User: The target is tail completion protein gp17 from Bradyrhizobium, possibly a single domain of it.

Target sequence: MKDLRPALRAFLLSDMAIASVVDGARVYPQRMPQGEAGASVVYTRVSGEGDYTMQGPSGFVRTRFQIDAWASTADAATVLANLIKDRLDGYRGVMGEDADAITVHGVFIAAEREDFDEAAKLHRSGRDYIIHHIEL

Starting antibody Fv, with the heavy chain (HC) and light chain (LC) each numbered sequentially: VH: EVQLVQSGAEVKKPGESLKISCRGSGYNLADYWNGWVRQMPGKGLEWMGIINLKFSKLRYSPSFQGQVTISADKSINTAYLQWSSLKASDTAMYYCARYDLPRYFDGNARHYWGQGTLVTVSS VL: DIQMTQSPSSLSASVGDRVTITCRASQSVYKFLNWYQQKPGKTPKLLIYAASRLGSGVPSRFSGSGSGTDFTLTISSLQPEDFATYYCQQLYVSSPWSFGQGTKVEIK

Co-folded model of the target and the binder:
């Protein structure tokens, strides 16, 4: 199963509105670096499910990502989360670059969340995205 | 109609201060990326720095960090470039620019340059 | 910081020639790359934005291609008004928006 994470990161960072909020860099797998206080995106692969036919795997995969926007205010976190939604929701096409490129057949929102992390003093606005892609 | 109008040419001596301006019209300067570009006589374009008030971003090229100050006043829709102490090597044409960077590649870019401000610094 | 290497520094060509200018970034700038034309004593003019999109009013003989680190500006059939200096600029927000050093296109 091809790793979608490099493609996802590149896809988010290639959007100028997102990139400007995260200073072209603050898009992290699984967790933010210690001490990060700037507006950031954290993405976590939650699950992956292959699709099958009577003759074996079809090559279609559904991958679930938790994608969270973090910021110092709730409004800023919501703005960043909505920029991510605008980029991903309903997307169909190539995601990523070169050897990391993946063909995406659709992206759908499965869940939403908002909260505040007292230790980090950061607000979160996040969504789970189901990314439909092919590996053949 | 979007326009960027720069302040007029300047003739200065080394050690003097200077602040040149770029007044935007037809748009809200606070919502866009506003940059400065130097072109020394007979030389290429050099990016100096950029400001975006909406995202609270201010960045300088390493070559210009600490050499100039970039600022903007949204109440009069004007960006500024300033020196505290000019050098003869600051003699150049200075352009301001507004960058329309399409988010979705969904149409023509609108990219606007000011007419340039010639700064001459000589003993 | 992202370094932009533009090639060639200058070239001589005849009207009707196909001209190719390349720009290479030291790290990915995705599609955040513009091409400009500048004639002596004039303000730079946007030719190509987002690596491959034609600027407003720019003739279709100009085209751009590439993404990531390698970019190309092509003039399919050089015209007399195309003798100028051409610059690439990367506009990725996390770094200085550096220009290439320029390519002067001269009449042969």
């Amino acid at each position: 199963m091809k790793d979608l994470r490099p493609a996802l990161r590149a896809f988010l960072l290639s959007d100028m509105a997102i990139a400007s909020v995260v200073d072209g860099a603050r898009v992290y797998p699984q967790r933010m670096p210690q001490g990060e206080a700037g507006a950031s995106v954290v993405y976590t692969r939650v699950s992956g499910e292959g699709d099958y036919t009577m003759q074996g795997p079809s090559g279609f995969v559904r991958t679930r990502f938790q994608i969270d926007a973090w910021a110092s205010t709730a409004d800023a976190a919501t703005v960043l989360a909505n920029l991510i939604k605008d980029r991903l929701d309903g997307y169909r096409g190539v995601m990523g670059e070169d050897a990391d490129a993946i063909t995406v057949h659709g992206v759908f929102i499965a869940a939403e969340r908002e909260d505040f992390d007292e230790a980090a003093k950061l607000h979160r606005s996040g969504r789970d995205y189901i990314i439909h892609h092919i590996e053949l | 109609e979007v326009q960027l109008v720069q302040s007029g040419a300047e003739v200065k001596k080394p050690g003097e201060s200077l602040k040149i301006s770029c007044r935007g019209s037809g748009y809200n300067l606070a919502d866009y990326w506003n940059g400065w570009v130097r072109q020394m006589p007979g030389k290429g374009l050099e990016w100096m720095g950029i400001i975006n008030l909406k995202f609270s971003k201010l960045r300088y090229s390493p070559s210009f960090q600490g050499q100039v100050t970039i600022s903007a006043d949204k109440s009069i829709n004007t960006a500024y470039l300033q020196w505290s102490s000019l050098k003869a090597s600051d003699t150049a044409m200075y352009y301001c620019a507004r960058y329309d960077l399409p988010r979705y590649f969904d149409g023509n870019a609108r990219h606007y340059w000011g007419q340039g401000t010639l700064v001459t610094v000589s003993s | 910081d992202i370094q932009m290497t533009q090639s060639p520094s200058s070239l001589s060509a005849s009207v009707g020639d196909r001209v190719t200018i390349t720009c290479r970034a030291s790290q990915s700038v995705y599609k955040f790359l513009n091409w400009y034309q500048q004639k002596p004593g004039k303000t730079p003019k946007l030719l190509i934005y987002a690596a491959s999109r034609l600027g407003s009013g720019v003739p279709s003989r100009f085209s751009g291609s590439g993404s990531g680190t390698d970019f190309t500006l092509t003039i399919s059939s050089l015209q007399p008004e195309d003798f100028a200096t051409y610059y690439c600029q990367q506009l990725y927000v996390s770094s200085p928006w550096s220009f290439g050093q320029g390519t002067k296109v001269e009449i042969k």

Advisor: Every structure and binding outcome here is a computed prediction, not a measurement.

User: What happens to binding in the LC V93S mutant?

Advisor: It is predicted to go down. In the parent, LC V93 in CDR-L3 rests against M16, A19 and S20 on a target helix. Serine is smaller and polar, so it probably covers that patch less well, though the mutant has no reliable pose to confirm this. Valine stays.

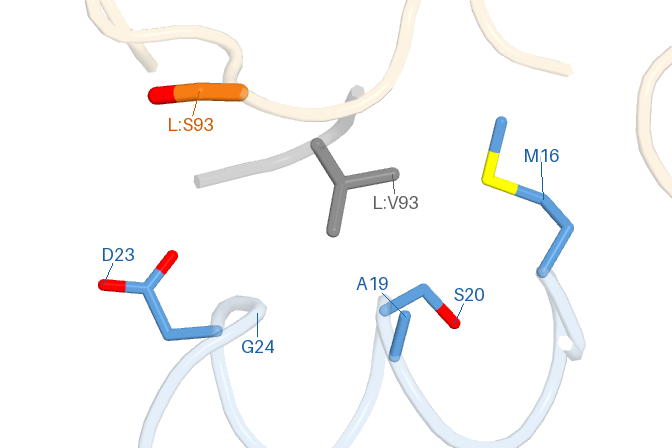
LC V93S overlaid on the parent's pose near target M16, A19 and S20, with the old side chain gray, the new one orange and target residues blue. Throughout, dashed lines are the polar contacts of just the one model drawn; a bond that most other predictions lack is treated as absent in the text.

User: Judge LC Y30R: does binding drop?

Advisor: No, predicted binding climbs sharply. The CDR-L1 tyrosine lies against target A10, L13, S14 and E97, whereas arginine only grazes the last three. The whole antibody shifts: HC K54 gains a salt bridge to target D75, and HC F55 reaches A76. In exchange, HC R103 loses its salt bridge to target D15, and LC Y92 its hydrogen bonds to the backbone of L13 and G24. The benefit may come from this new seating more than from arginine's own contacts. This mutant becomes the parent.

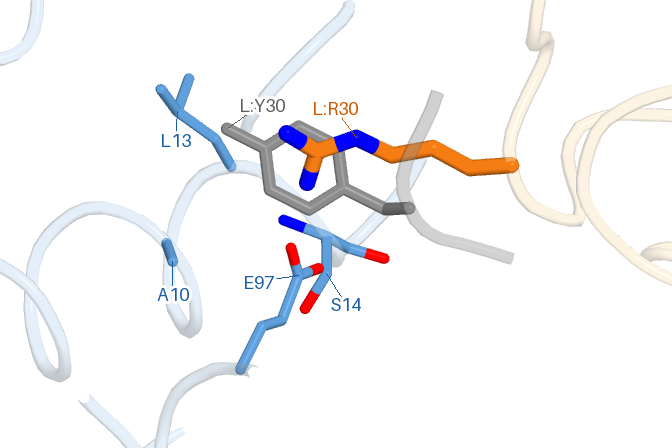
LC Y30R with target A10, L13, S14 and E97.

User: Does HC P102Y strengthen or weaken the complex?

Advisor: It weakens it greatly in the prediction. The CDR-H3 proline only brushes target M16 and A17, and no dependable pose emerges with tyrosine. Those light contacts do not explain the loss, and the parent is unchanged.

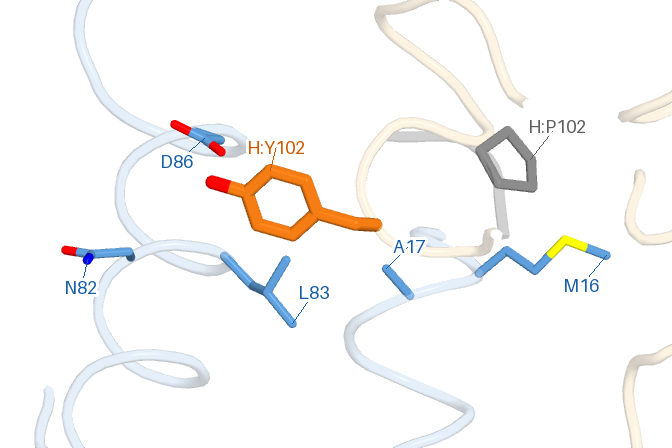
HC P102Y overlaid on the parent's pose near target M16, A17 and L83.

User: What happens with HC K57F/LC R30Y?

Advisor: Binding likely falls steeply, and the pose becomes uncertain. HC K57 in CDR-H2 hydrogen-bonds to the backbone of target V21 and forms a salt bridge with D23, despite the nearby positive charge of R26. A phenylalanine side chain can do neither. The LC mutation also undoes the earlier gain, so the blame cannot be divided. Neither is kept.

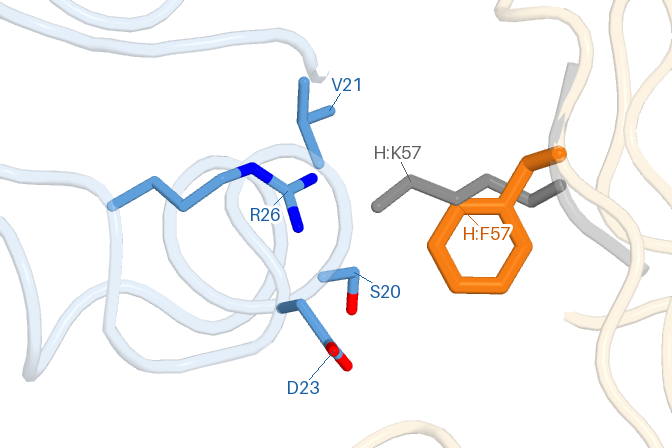
HC K57F with target S20, V21, D23 and R26.

User: Does binding drop with HC K54L?

Advisor: No, it is predicted to rise. Leucine at this CDR-H2 position packs against the same helical residues as lysine, target D75, A76 and V79, but gives up the salt bridge to D75. Alanine and valine offer a nonpolar surface, which plausibly rewards a hydrophobic partner more than an exposed charge pair is worth. HC L54 joins the parent.

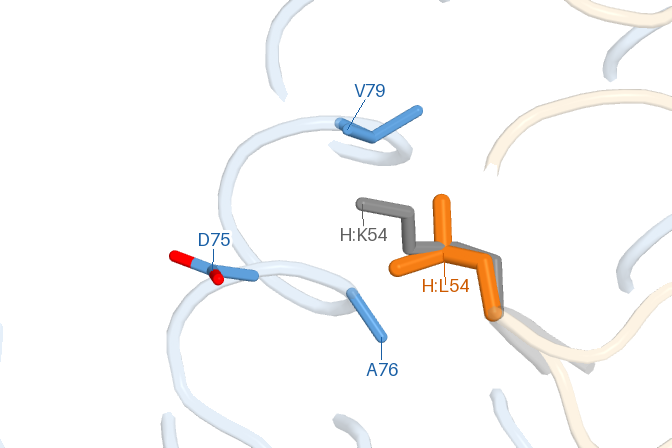
HC K54L with target D75, A76 and V79.

User: Does HC L54F/L101N strengthen or weaken the complex?

Advisor: It is predicted to weaken it severely, leaving no trustworthy pose. In the parent, HC L54 covers target D75, A76 and V79, while HC L101 in CDR-H3 sits against A17. The rigid ring may fit poorly, or polar asparagine may suit A17 badly, but the pair cannot tell us which. Both leucines stay.

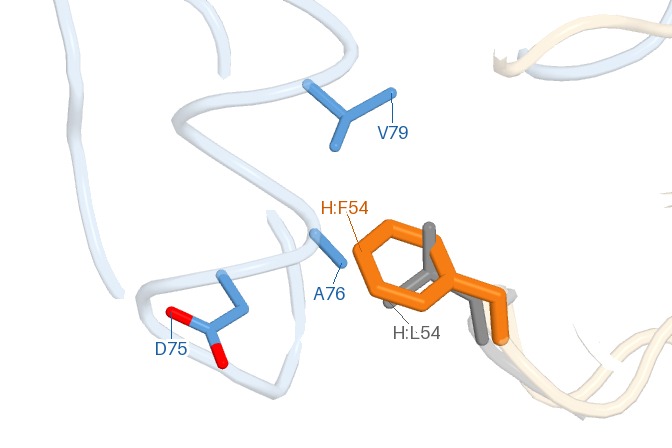
HC L54F with target D75, A76 and V79.

User: What happens to binding with LC R30L/F32P?

Advisor: It likely goes far down. In the current parent, LC R30 hydrogen-bonds to the backbone of target L13, while leucine merely grazes E97. LC F32, also in CDR-L1, spreads across target S14, D15, M16 and A19, and proline retains only M16. HC F55 loses target A39 as well. Either mutation could be responsible, and both are discarded.

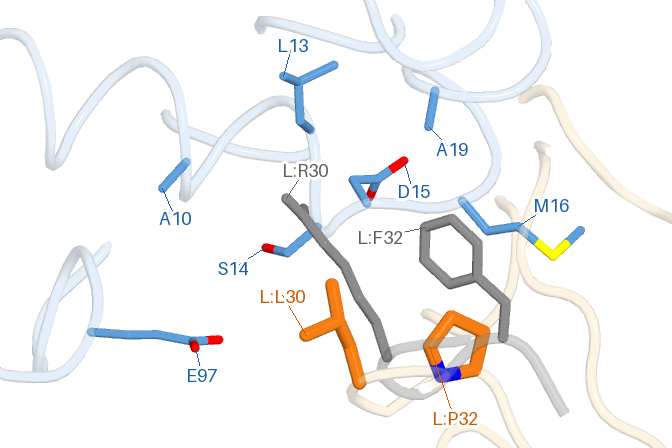
LC R30L/F32P with target L13, S14, D15, M16, A19 and E97.

User: Judge HC L54K/L101A: does binding drop?

Advisor: Yes, heavily, according to the prediction, and the pose is unresolved. Restoring lysine reverses the gain beside target A76 and V79, while alanine shortens the side chain that meets A17. Since an earlier parent holds its pose with HC K54, losing HC L101 probably contributes, though it is never changed alone. The parent stands.

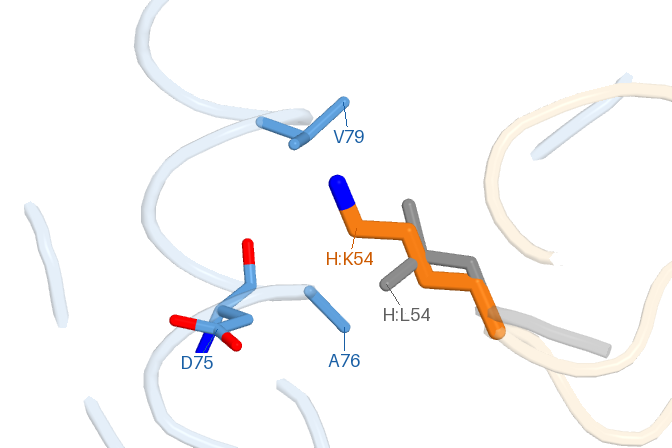
HC L54K overlaid on the parent's pose near target D75, A76 and V79.

User: Does HC L54G/Y104P strengthen or weaken the complex?

Advisor: The modelled complex is much weaker, with no settled pose. Glycine removes the side chain that covers target D75, A76 and V79. HC Y104 has no stable target contact in this parent, but proline could distort CDR-H3. The two effects cannot be separated, and neither mutation carries forward.

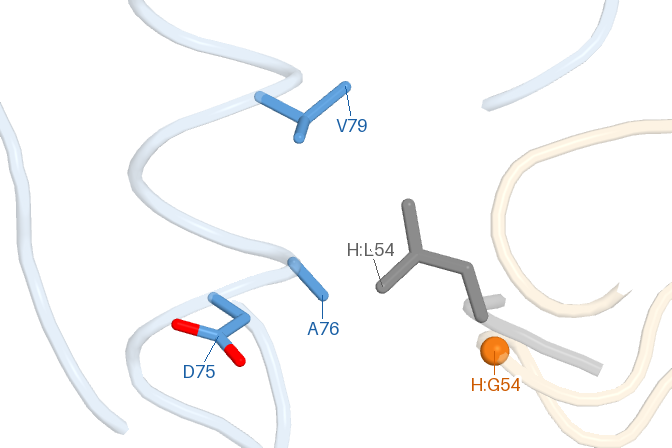
HC L54G overlaid on the parent's pose near target D75, A76 and V79.

User: What happens with LC R30Y/V93S?

Advisor: Binding likely goes down. Tyrosine loses arginine's hydrogen bond to target L13 and only skims S14 and E97. LC V93 now lies against target A19, S20 and D23, of which serine keeps just D23. HC F55 also comes away from target A39. The result agrees with the single mutants at both positions, and the parent keeps arginine and valine.

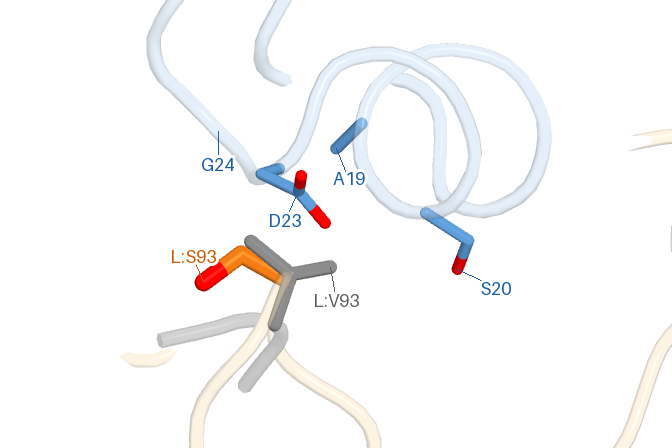
LC V93S with target A19, S20, D23 and G24.

User: Does binding drop with HC G107K?

Advisor: No, predicted binding holds about steady. Neither glycine nor lysine at this CDR-H3 position makes lasting contact with the target, so the added charge has no evident partner there. The parent keeps glycine.

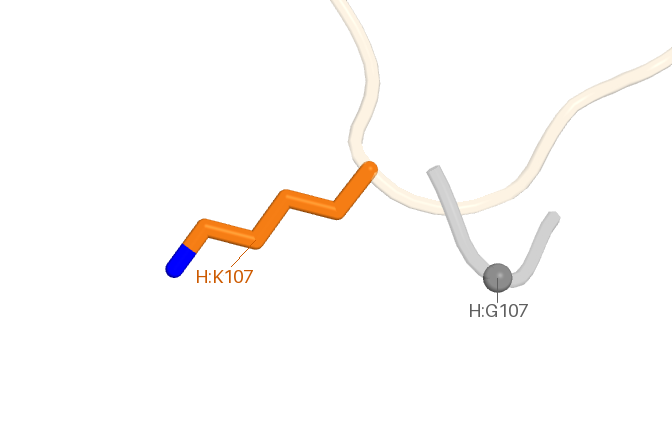
HC G107K with the parent overlaid on the mutant's pose and no target residue near enough to draw.

User: Does HC P102Y/H111D strengthen or weaken the complex?

Advisor: It strengthens it in the prediction. Where proline just brushes target A17 and L83, tyrosine packs against V79 and L83, a nonpolar helix face well suited to a ring. HC K57 adds packing with target V21, and HC Y104 with M16. HC position 111 has no consistent target contact as either residue.

HC P102Y alone fares very badly in the earlier parent, so the difference may lie with HC D111, HC L54 or both. The credit belongs to the pair in this setting, and both mutations enter the parent.

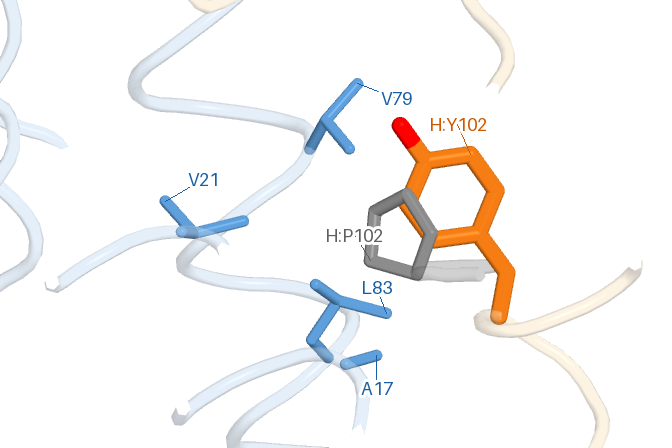
HC P102Y with target A17, V21, V79 and L83.

User: What happens to binding with HC R103Y/LC A50H?

Advisor: It likely drops a long way. HC R103 has no persistent target contact in this parent, and tyrosine adds one with M16. LC A50 in CDR-L2 grazes target M16, and histidine grazes both S14 and M16. Crowding around the methionine is possible, but the contacts give no clear explanation. Neither mutation is kept.

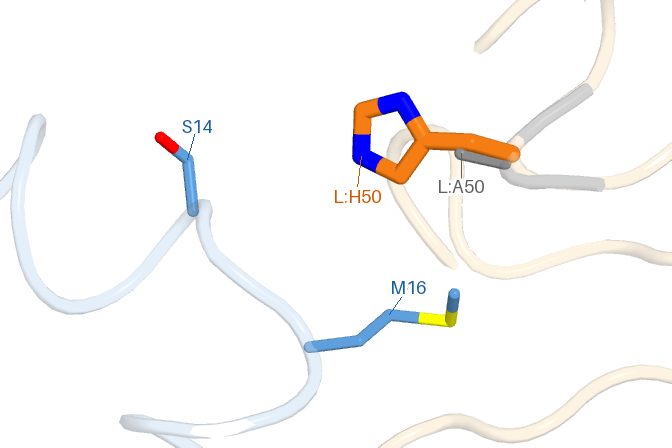
LC A50H with target S14 and M16.

User: Judge HC S56G: does binding drop?

Advisor: No, it is expected to stay about level. Although this CDR-H2 position lies between HC F55 and K57, neither serine nor glycine steadily touches the target. Serine remains.

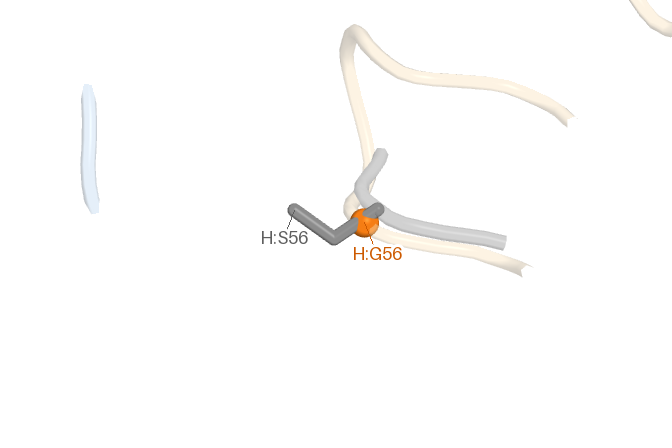
HC S56G, with no target residue near enough to draw.

User: Does HC F55L strengthen or weaken the complex?

Advisor: It is predicted to weaken it greatly. The phenylalanine spans target V21, A76 and V79 on the helices and A39 on a strand. Leucine keeps the helical contacts but misses A39, and neighboring HC L54 loses target A76. Being hydrophobic is apparently not enough here: the site seems to need the ring's reach and breadth. Phenylalanine stays.

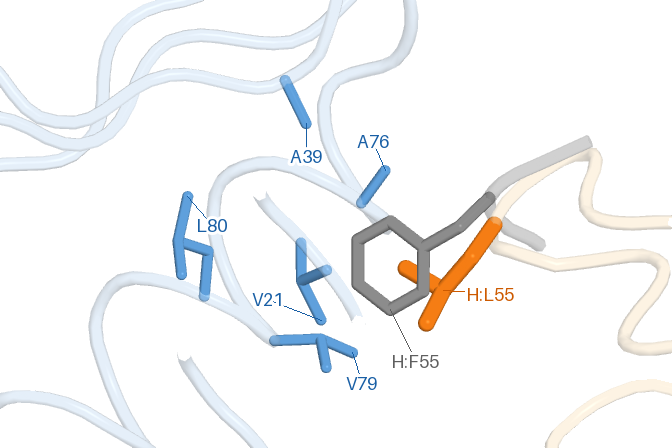
HC F55L with target V21, A39, A76, V79 and L80.

User: What happens with HC L54M/Y102H?

Advisor: Binding likely stays put. Methionine, another nonring hydrophobic residue, preserves leucine's contacts with target D75, A76 and V79. Histidine only skims target A17 and L83, giving up tyrosine's packing on V79 and L83. That packing may be dispensable, or the mutations may offset each other. The parent is retained.

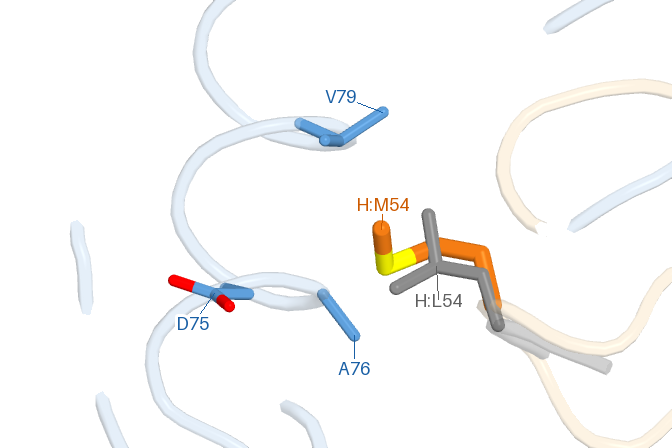
HC L54M with target D75, A76 and V79.

User: Does binding drop with LC L91I?

Advisor: No, it holds roughly steady in the prediction. Both residues at this CDR-L3 position rest against target M16, whose flexible side chain can probably accommodate either shape. Leucine stays.

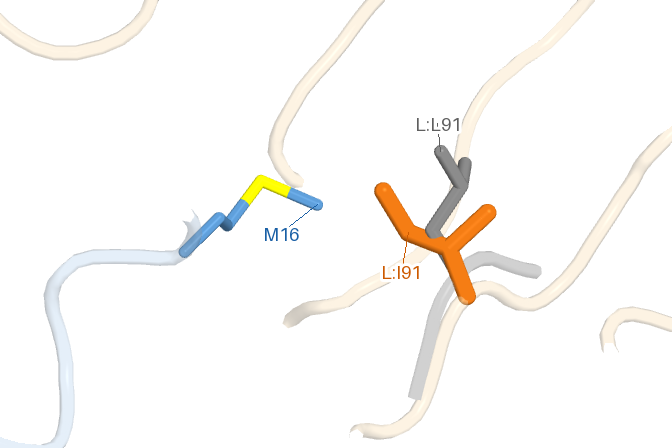
LC L91I with target M16.

User: Which design comes out best overall?

Advisor: The one carrying LC Y30R and HC K54L/P102Y/H111D. It is predicted to bind far better than the starting antibody, with a confidently modelled interface.

Final sequence: VH: EVQLVQSGAEVKKPGESLKISCRGSGYNLADYWNGWVRQMPGKGLEWMGIINLLFSKLRYSPSFQGQVTISADKSINTAYLQWSSLKASDTAMYYCARYDLYRYFDGNARDYWGQGTLVTVSS VL: DIQMTQSPSSLSASVGDRVTITCRASQSVRKFLNWYQQKPGKTPKLLIYAASRLGSGVPSRFSGSGSGTDFTLTISSLQPEDFATYYCQQLYVSSPWSFGQGTKVEIK

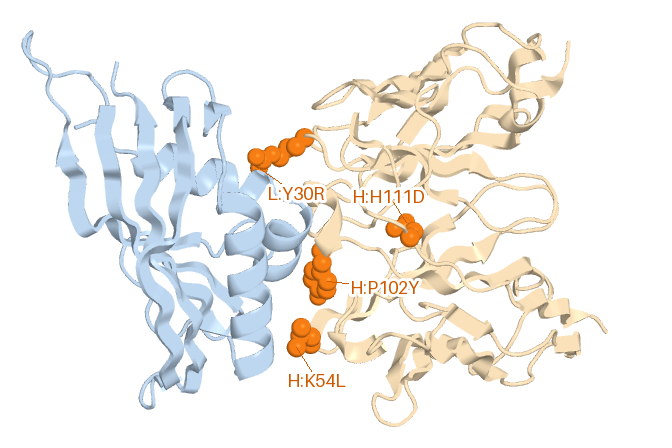
The whole final complex, with the target pale blue, the antibody pale orange and side chains that differ from the start as orange spheres.

User: What does this target want from a binder?

Advisor: The predictions favor nonpolar coverage of two neighboring patches. At target V21, A39, A76 and V79, they favor the ring of HC F55 beside leucine, or perhaps methionine, at HC 54. HC Y102 extends that coverage to L83, though it helps only alongside HC L54 and D111.

Around target M16 and A17, the favored design uses HC L101 and Y104 with LC F32 and leucine or isoleucine at LC 91. HC W33 covers target S20 and V21, and HC F105 meets R87, but neither is varied. At the edges, the predictions favor valine over serine at LC 93 and arginine over tyrosine at LC 30, and they retain HC K57 paired with target D23.

The clearest things to avoid are shrinking HC F55 to leucine, putting serine at LC 93 and restoring the original residues at LC 30 or HC 54. Small or polar residues at HC 101, proline at LC 32 or HC 104, and added rings near target M16 also look risky, though that evidence comes only from paired mutations. The changes tried at HC 56 and 107, away from the target, offer no predicted gain.